Biochemist: What surface does this nanobody cover on its target, an antitoxin SocA-like Panacea domain-containing protein from Eubacteriales?

The target sequence is MAVSIFDVANYFLSKIDFGSGGSITPLKLQKLTYYAQAWYLVFYDRPLFGEHFEAWAHGPANPELFRLYKGYGWRSIEPLDDFCPNMFSDEQIEHLDEVWEAYGMYDGKYLENLTHQEDPWLEARGGCRAGDICDNIITQDSMKRYYSKVLQESNAQ

The starting nanobody is QVQLQESGGGLVQAGGSLRLSCAASGSDIILLTMGWYRQAPGKQRELVAVIVLKAKSYADSVKGRFTISRDNAKNTVYLQMDSLRPEDTAVYYCNAKQGSRDSQEYWGQGTQVTVSS

Computed backbone of the complex, before any changes:
């Protein structure tokens, strides 16, 4: 069964813990789902979900996910207490947990700045200036290529 | 500024085990790639193991005997070395990278591992 970006977003919102300081703003949610897709393309040679990311001024973003959570603005989204992750395989759960452990302690602004330094966003901006409105597609091929290079730079072979 | 601190080296008999640790400190920078290199006397530094997110890669000479792992909460990477051989004798260096464009590479000071026969 194919999962959606909304299923992945709900999974991350279910990871928010009382008193741990873990919070997710709309900006952070966009980046977490982006990195979940990017690394899934690298590890499993296929997308985790079919929805696309665009190269917005604030980093990779999916328009439908934005519209869903734009009412929160810069505030933390409420935790999702009753989410059942039964649409995910064990492999997918493991993947999402690894993404959460690697990126989840960083706020959305930090993650935005990180994506601004990475080829998939930079390439998709094309002729757009850093602050320009831009909705160019960040391709799955660009994501897979760049993050595969990150994986391979410390070659054991 | 990132600082890498290795520990866990020492002298061990062939067939024995050691666990190396490398703790990263000094900034809130994500270190996406962490790994271990080693340099034996008179030889070039060689990659031993690397971890990127959950992906682990090993040099052929250590595959099946060494295990790399990381604890993101402690910002620490480990190298479990089992079935040690005299040819594993080297200074072991921790390495880390942010993984972004123009990101810097960071190195520890090294820790000596000596395997007696």

Structural biologist: A mostly helical surface rich in aromatic side chains, plus nearby loops and the end of the chain. All structures and changes in binding here are computed, and none is measured. Numbering runs sequentially along each chain, without an antibody scheme.

Biochemist: Begin with I30→P in the binder's CDR1. What does the isoleucine touch?

Structural biologist: It rests against target Y103, Y106, Y110 and L114, and its backbone hydrogen-bonds to Y110. Proline is predicted to be severely damaging, and no reliable pose emerges. Its ring restricts the backbone and removes the amide hydrogen, which probably disturbs the loop's fit.

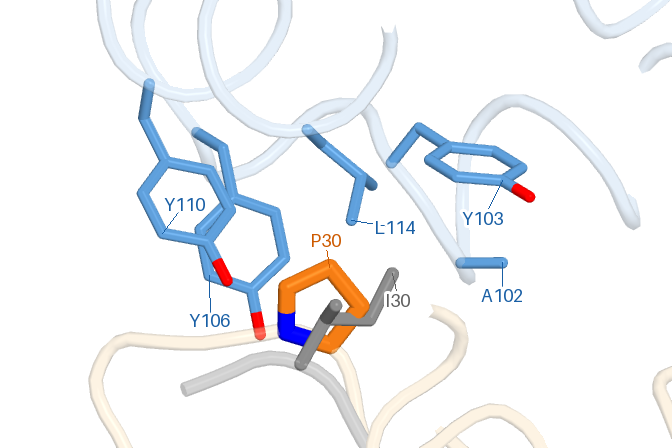
I30→P beside target Y103, Y106, Y110 and L114, with the old side chain gray, the new one orange and target residues blue. Dashes in these pictures mark polar contacts in a single prediction; a bond that most other predictions lack is treated as absent in the text.

Biochemist: What about L32→V, in the same loop?

Structural biologist: L32 leans on target W39. The replacement is predicted to be damaging. Valine still touches W39, but being shorter and branched near the backbone, it may fit less snugly.

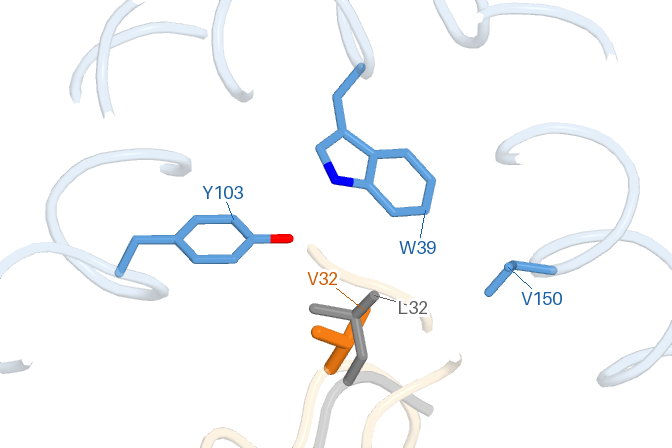
L32→V with target W39, Y103 and V150.

Biochemist: And N95→S with G99→F in CDR3?

Structural biologist: N95 has no lasting target contact, and G99 only grazes target Y146 and V150. The pair is predicted to be tolerated, with binding essentially unchanged. S95 stays clear of the target and F99 meets V150 and E153, while binder L32 loses W39. Gain and loss may cancel, and neither replacement is kept.

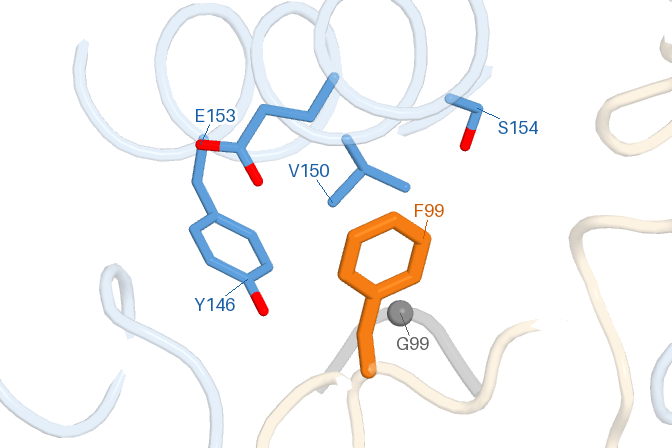
G99→F with target Y146, V150, E153 and S154.

Biochemist: How does Y58→F with S100→D fare?

Structural biologist: Y58, in CDR2, makes no steady contact, while S100, in CDR3, hydrogen-bonds to target Q117. Together the replacements are predicted to be damaging. F58 remains uninvolved, and D100 touches Q117 without the hydrogen bond. Losing that bond, or adding charge near target E118 and D119, could be responsible, though the edits aren't separated.

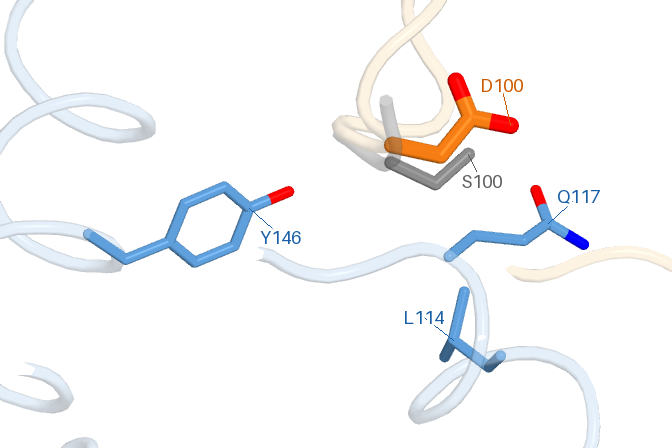
S100→D with target L114, Q117 and Y146.

Biochemist: Suppose the variant has L32→F and A59→V.

Structural biologist: L32 sits against target W39, and A59, in CDR2, has no regular partner on the target. This combination is predicted to be highly damaging, leaving no dependable pose. A rigid ring may not fit where leucine does, but V59 could also contribute.

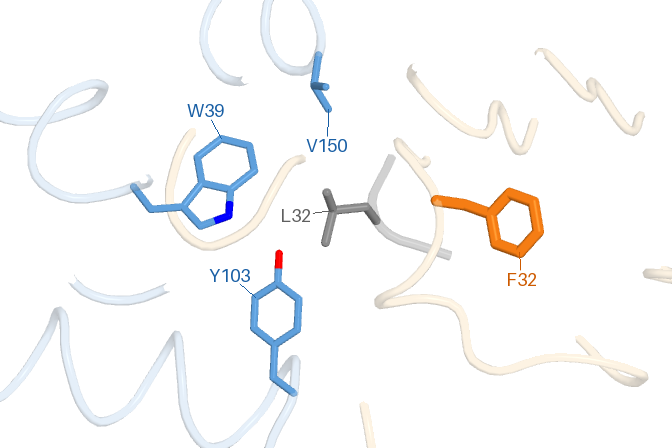
L32→F, overlaid on the earlier design's pose, with target W39, Y103 and V150.

Biochemist: What happens with I30→L, Y58→K and G99→Y?

Structural biologist: I30 occupies the target's tyrosine cluster, Y58 has no steady contact, and G99 skims Y146 and V150. These are predicted to be tolerated, making little difference. L30 keeps the tyrosines, loses L114 and adds a backbone hydrogen bond to Y106. Y99 touches V150, and K58 finds no partner. Leucine seems a similar enough filler here, but the starting sequence remains the working design.

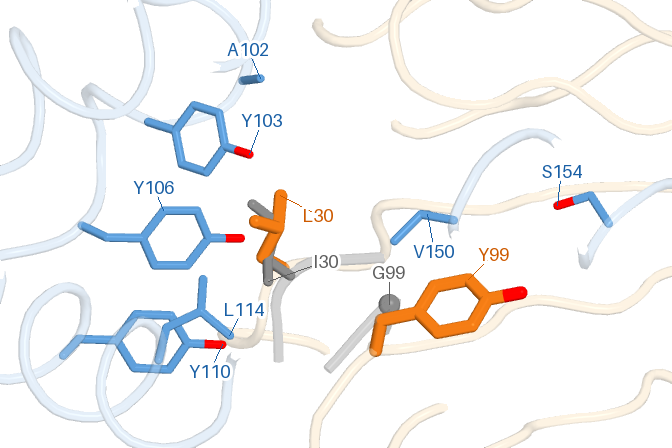
I30→L and G99→Y with target Y103, Y106, Y110, L114, V150 and S154.

Biochemist: Take I29→E with I30→F in CDR1.

Structural biologist: I29 just brushes target Y106 and Y110, while I30 lies against those tyrosines, Y103 and L114. The variant is predicted to be strongly advantageous and becomes the working design. F30 retains isoleucine's contacts and also reaches A102, and binder D28 gains a backbone hydrogen bond to Y106. E29 still hardly touches the target. An aromatic ring plausibly fills the tyrosine cluster better, although glutamate may share the credit.

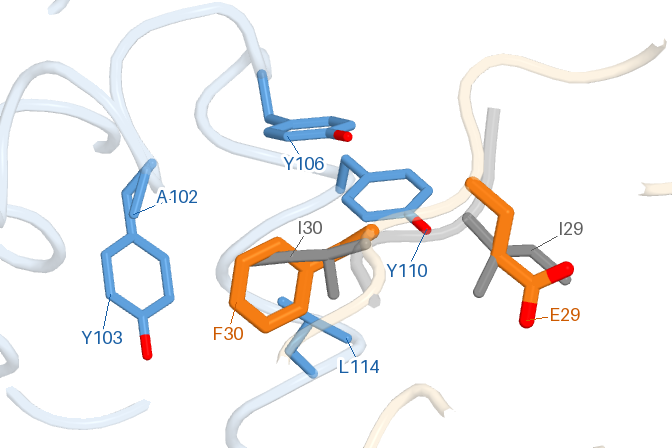
I29→E and I30→F with target A102, Y103, Y106, Y110 and L114.

Biochemist: What does V52→L do in CDR2?

Structural biologist: In the working design, V52 contacts target L151. Leucine is predicted to be advantageous and is carried forward. It touches both L151 and W39, so its extra length probably helps bridge these hydrophobic side chains. The neighbors adjust too: binder V50 moves from target S154 to A156, A55 gains A156, and T33 trades its hydrogen bond to S154 for simple contact.

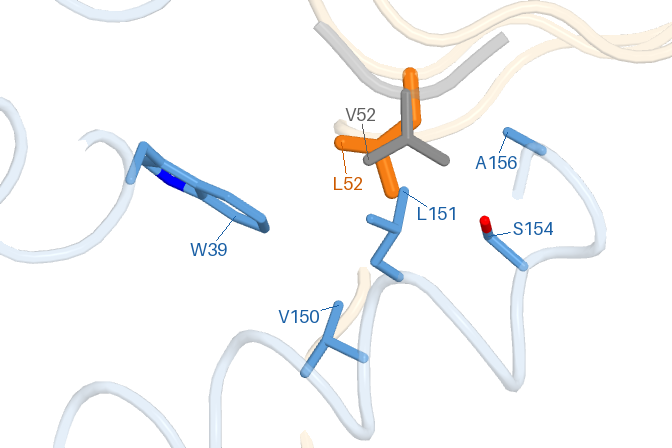
V52→L with target W39, V150, L151, S154 and A156.

Biochemist: And G99→F alone, on that background?

Structural biologist: Glycine still only skims target Y146 and V150. The replacement is predicted to be tolerated, with no real change, and isn't adopted. F99 lies across V150, E153 and S154, and binder R101 gains contact with Q117, but binder T33 loses S154. More contact need not mean better predicted binding.

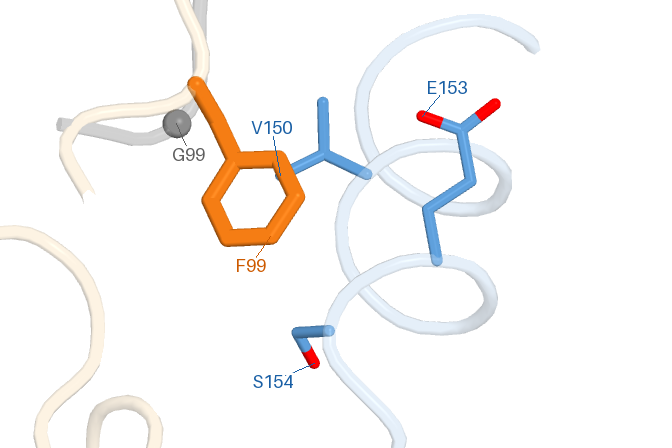
G99→F with target V150, E153 and S154.

Biochemist: How about D28→L with E29→F?

Structural biologist: Both CDR1 residues now make backbone hydrogen bonds to target Y106. Replacing them is predicted to be very damaging. F29 keeps its bond, but L28 has no lasting contact. Neither hydrophobic side chain finds a surface to settle on, so this stretch may be better left polar.

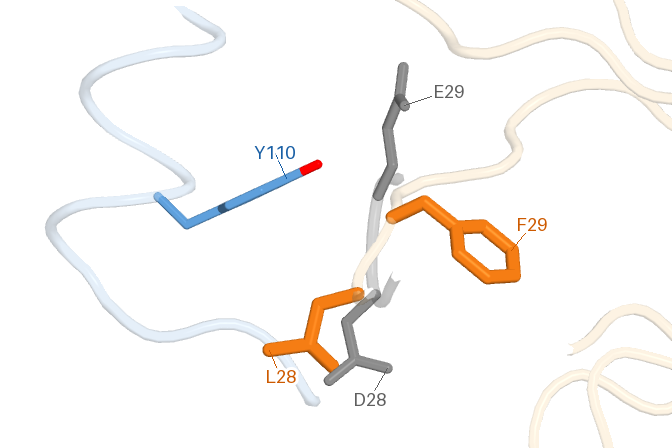
D28→L and E29→F with target Y110.

Biochemist: Consider F30→L, L32→H and L53→Y together.

Structural biologist: F30 fills the target's tyrosine cluster, L32 meets W39, and L53, in CDR2, touches W39 and F43. The set is predicted to be severely damaging, with no trustworthy pose. Leucine at 30 is tolerated in an earlier variant, so putting more polar rings beside W39 is suspect, but losing F30 may matter too.

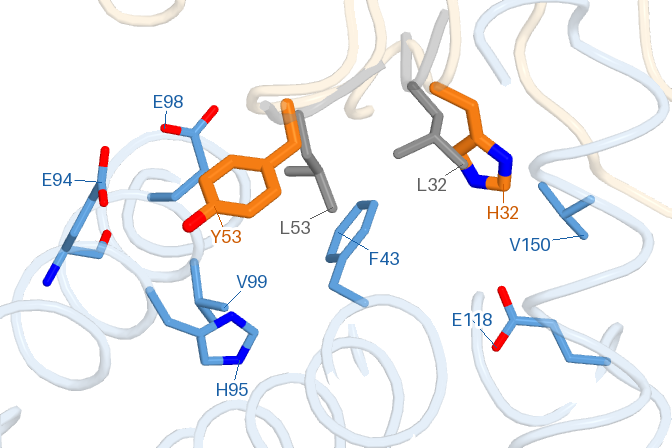
L32→H and L53→Y, overlaid on the earlier design's pose, with target F43, E98, V99, E118 and V150.

Biochemist: What of T33→A, G99→F and D102→N?

Structural biologist: T33, in CDR1, touches target S154. In CDR3, G99 grazes Y146 and V150, and D102 has no steady contact. This variant is predicted to be advantageous, and all three replacements enter the working design. F99 covers V150, E153 and S154, and its backbone hydrogen-bonds to Y146. A33 scarcely reaches S154, and N102 stays uninvolved. Binder K56 gains a backbone bond with Q157 and R101 gains contact with Q117, while E29 loses its bond to Y106.

Since G99→F alone is neutral, its companions appear to matter. Alanine may leave room for the ring, or removing aspartate may ease repulsion from this acidic surface.

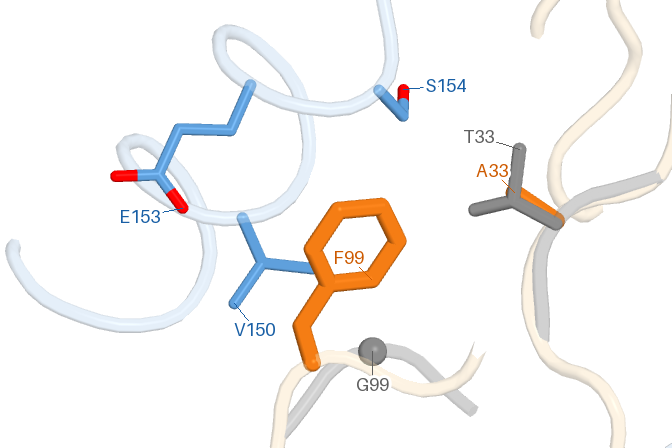
T33→A and G99→F with target V150, E153 and S154.

Biochemist: How do L32→W and R101→F behave?

Structural biologist: L32 rests on target W39. R101, in CDR3, forms a salt bridge with D119, touches Q117 and L122, and bonds to Q117 backbone to backbone. The prediction is that the pair is highly damaging. W32 reaches W39, L114, E118, Y147 and V150, yet binder F30 loses L114, L47 loses N155 and K56 loses Q157. F101 keeps only Q117. Tryptophan may wedge the interface out of position, and the missing salt bridge probably adds to the cost.

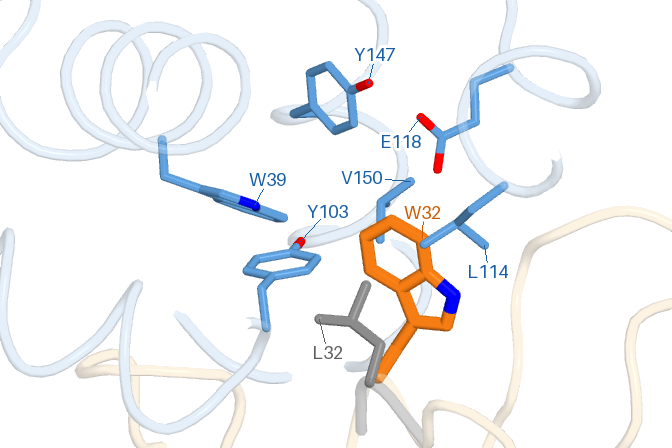
L32→W with target W39, Y103, L114, E118, Y147 and V150.

Biochemist: And L52→H, K56→L and F99→R?

Structural biologist: L52 spans target W39 and L151, K56 pairs its backbone with Q157, and F99 covers V150, E153 and S154. These are predicted to be severely damaging, and no convincing pose forms. Polar groups at 52 and 99 would sit against hydrophobic target side chains, a likely mismatch, though no single replacement can be blamed.

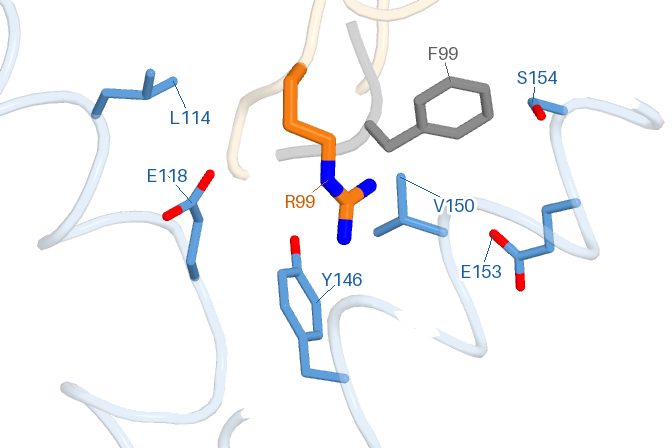
F99→R, overlaid on the earlier design's pose, with target Y146, V150, E153 and S154.

Biochemist: What about F99→L with S100→G?

Structural biologist: F99 lies along the target's V150 helix and bonds to Y146, while S100 hydrogen-bonds to Q117. Changing both is predicted to be damaging. L99 keeps V150 and S154 but loses E153 and the Y146 bond, and G100 gives up Q117, merely brushing Y146. Binder contacts with Q157 and L114 also lapse, although E29 regains its bond to Y106. Smaller side chains and a more flexible backbone probably loosen CDR3.

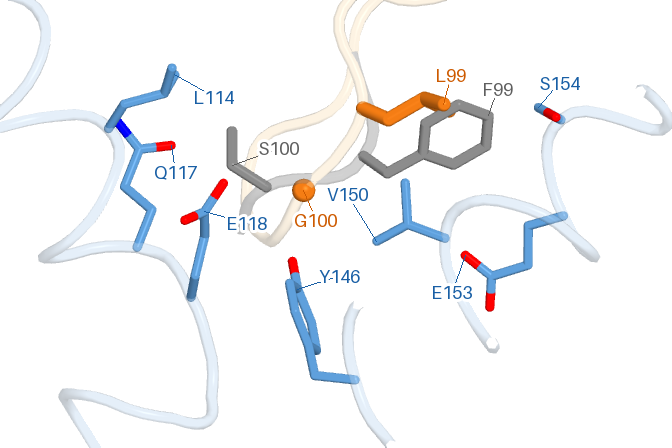
F99→L and S100→G with target Q117, Y146, V150, E153 and S154.

Biochemist: And the combination L52→I, S57→D and F99→L?

Structural biologist: L52 touches target W39 and L151. S57, also in CDR2, hydrogen-bonds to the N155 backbone and contacts A156, while F99 covers V150, E153 and S154. The variant is predicted to be very damaging. I52 loses W39, D57 bonds to N155 but leaves A156, and L99 retains only V150. Binder V50 and A55 also lose A156, despite small gains elsewhere. Isoleucine resembles valine here, suggesting that branching near the backbone hinders reaching W39, but the other replacements may contribute.

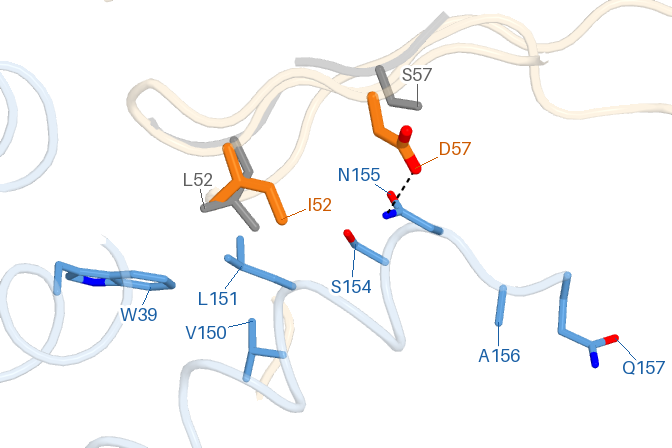
L52→I and S57→D with target W39, L151, N155 and A156.

Biochemist: Which design comes out best overall?

Structural biologist: The one carrying I29→E, I30→F, T33→A, V52→L, G99→F and D102→N. Its predicted binding is far better than the start's, and its interface is modelled with confidence.

Its sequence is QVQLQESGGGLVQAGGSLRLSCAASGSDEFLLAMGWYRQAPGKQRELVAVILLKAKSYADSVKGRFTISRDNAKNTVYLQMDSLRPEDTAVYYCNAKQFSRNSQEYWGQGTQVTVSS

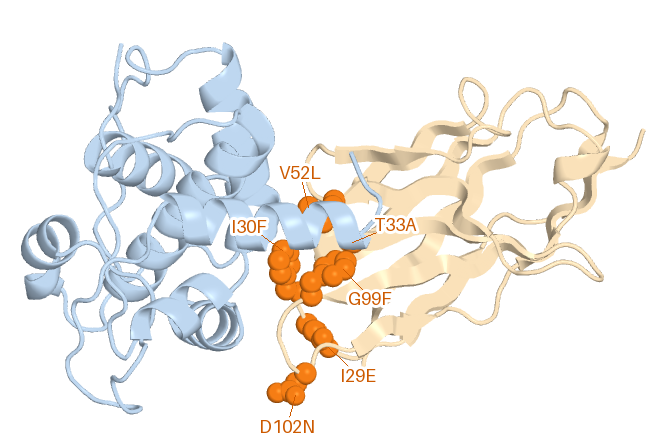
The whole final complex, with the target pale blue, the binder pale orange and side chains that differ from the start as orange spheres.

Biochemist: So what does this target want from a binder?

Structural biologist: The predictions favor hydrophobic side chains of the right shape. Binder F30 fits among target Y103, Y106 and Y110, and leucines at 32, 52 and 53 gather around W39. Phenylalanine suits 99, against V150, when accompanied by A33 and N102.

Polar contacts surround that core: binder S100 with target Q117, R101 with D119, K54 with Y44, and K56 and S57 with the target's tail. The predictions also favor keeping 28 and 29 acidic.

They argue against proline at 30 and valine at 32. Less certainly, since those replacements come in groups, they disfavor rings at 32, polar residues around W39, hydrophobic residues at both 28 and 29, and giving up the serine at 100 or the arginine at 101.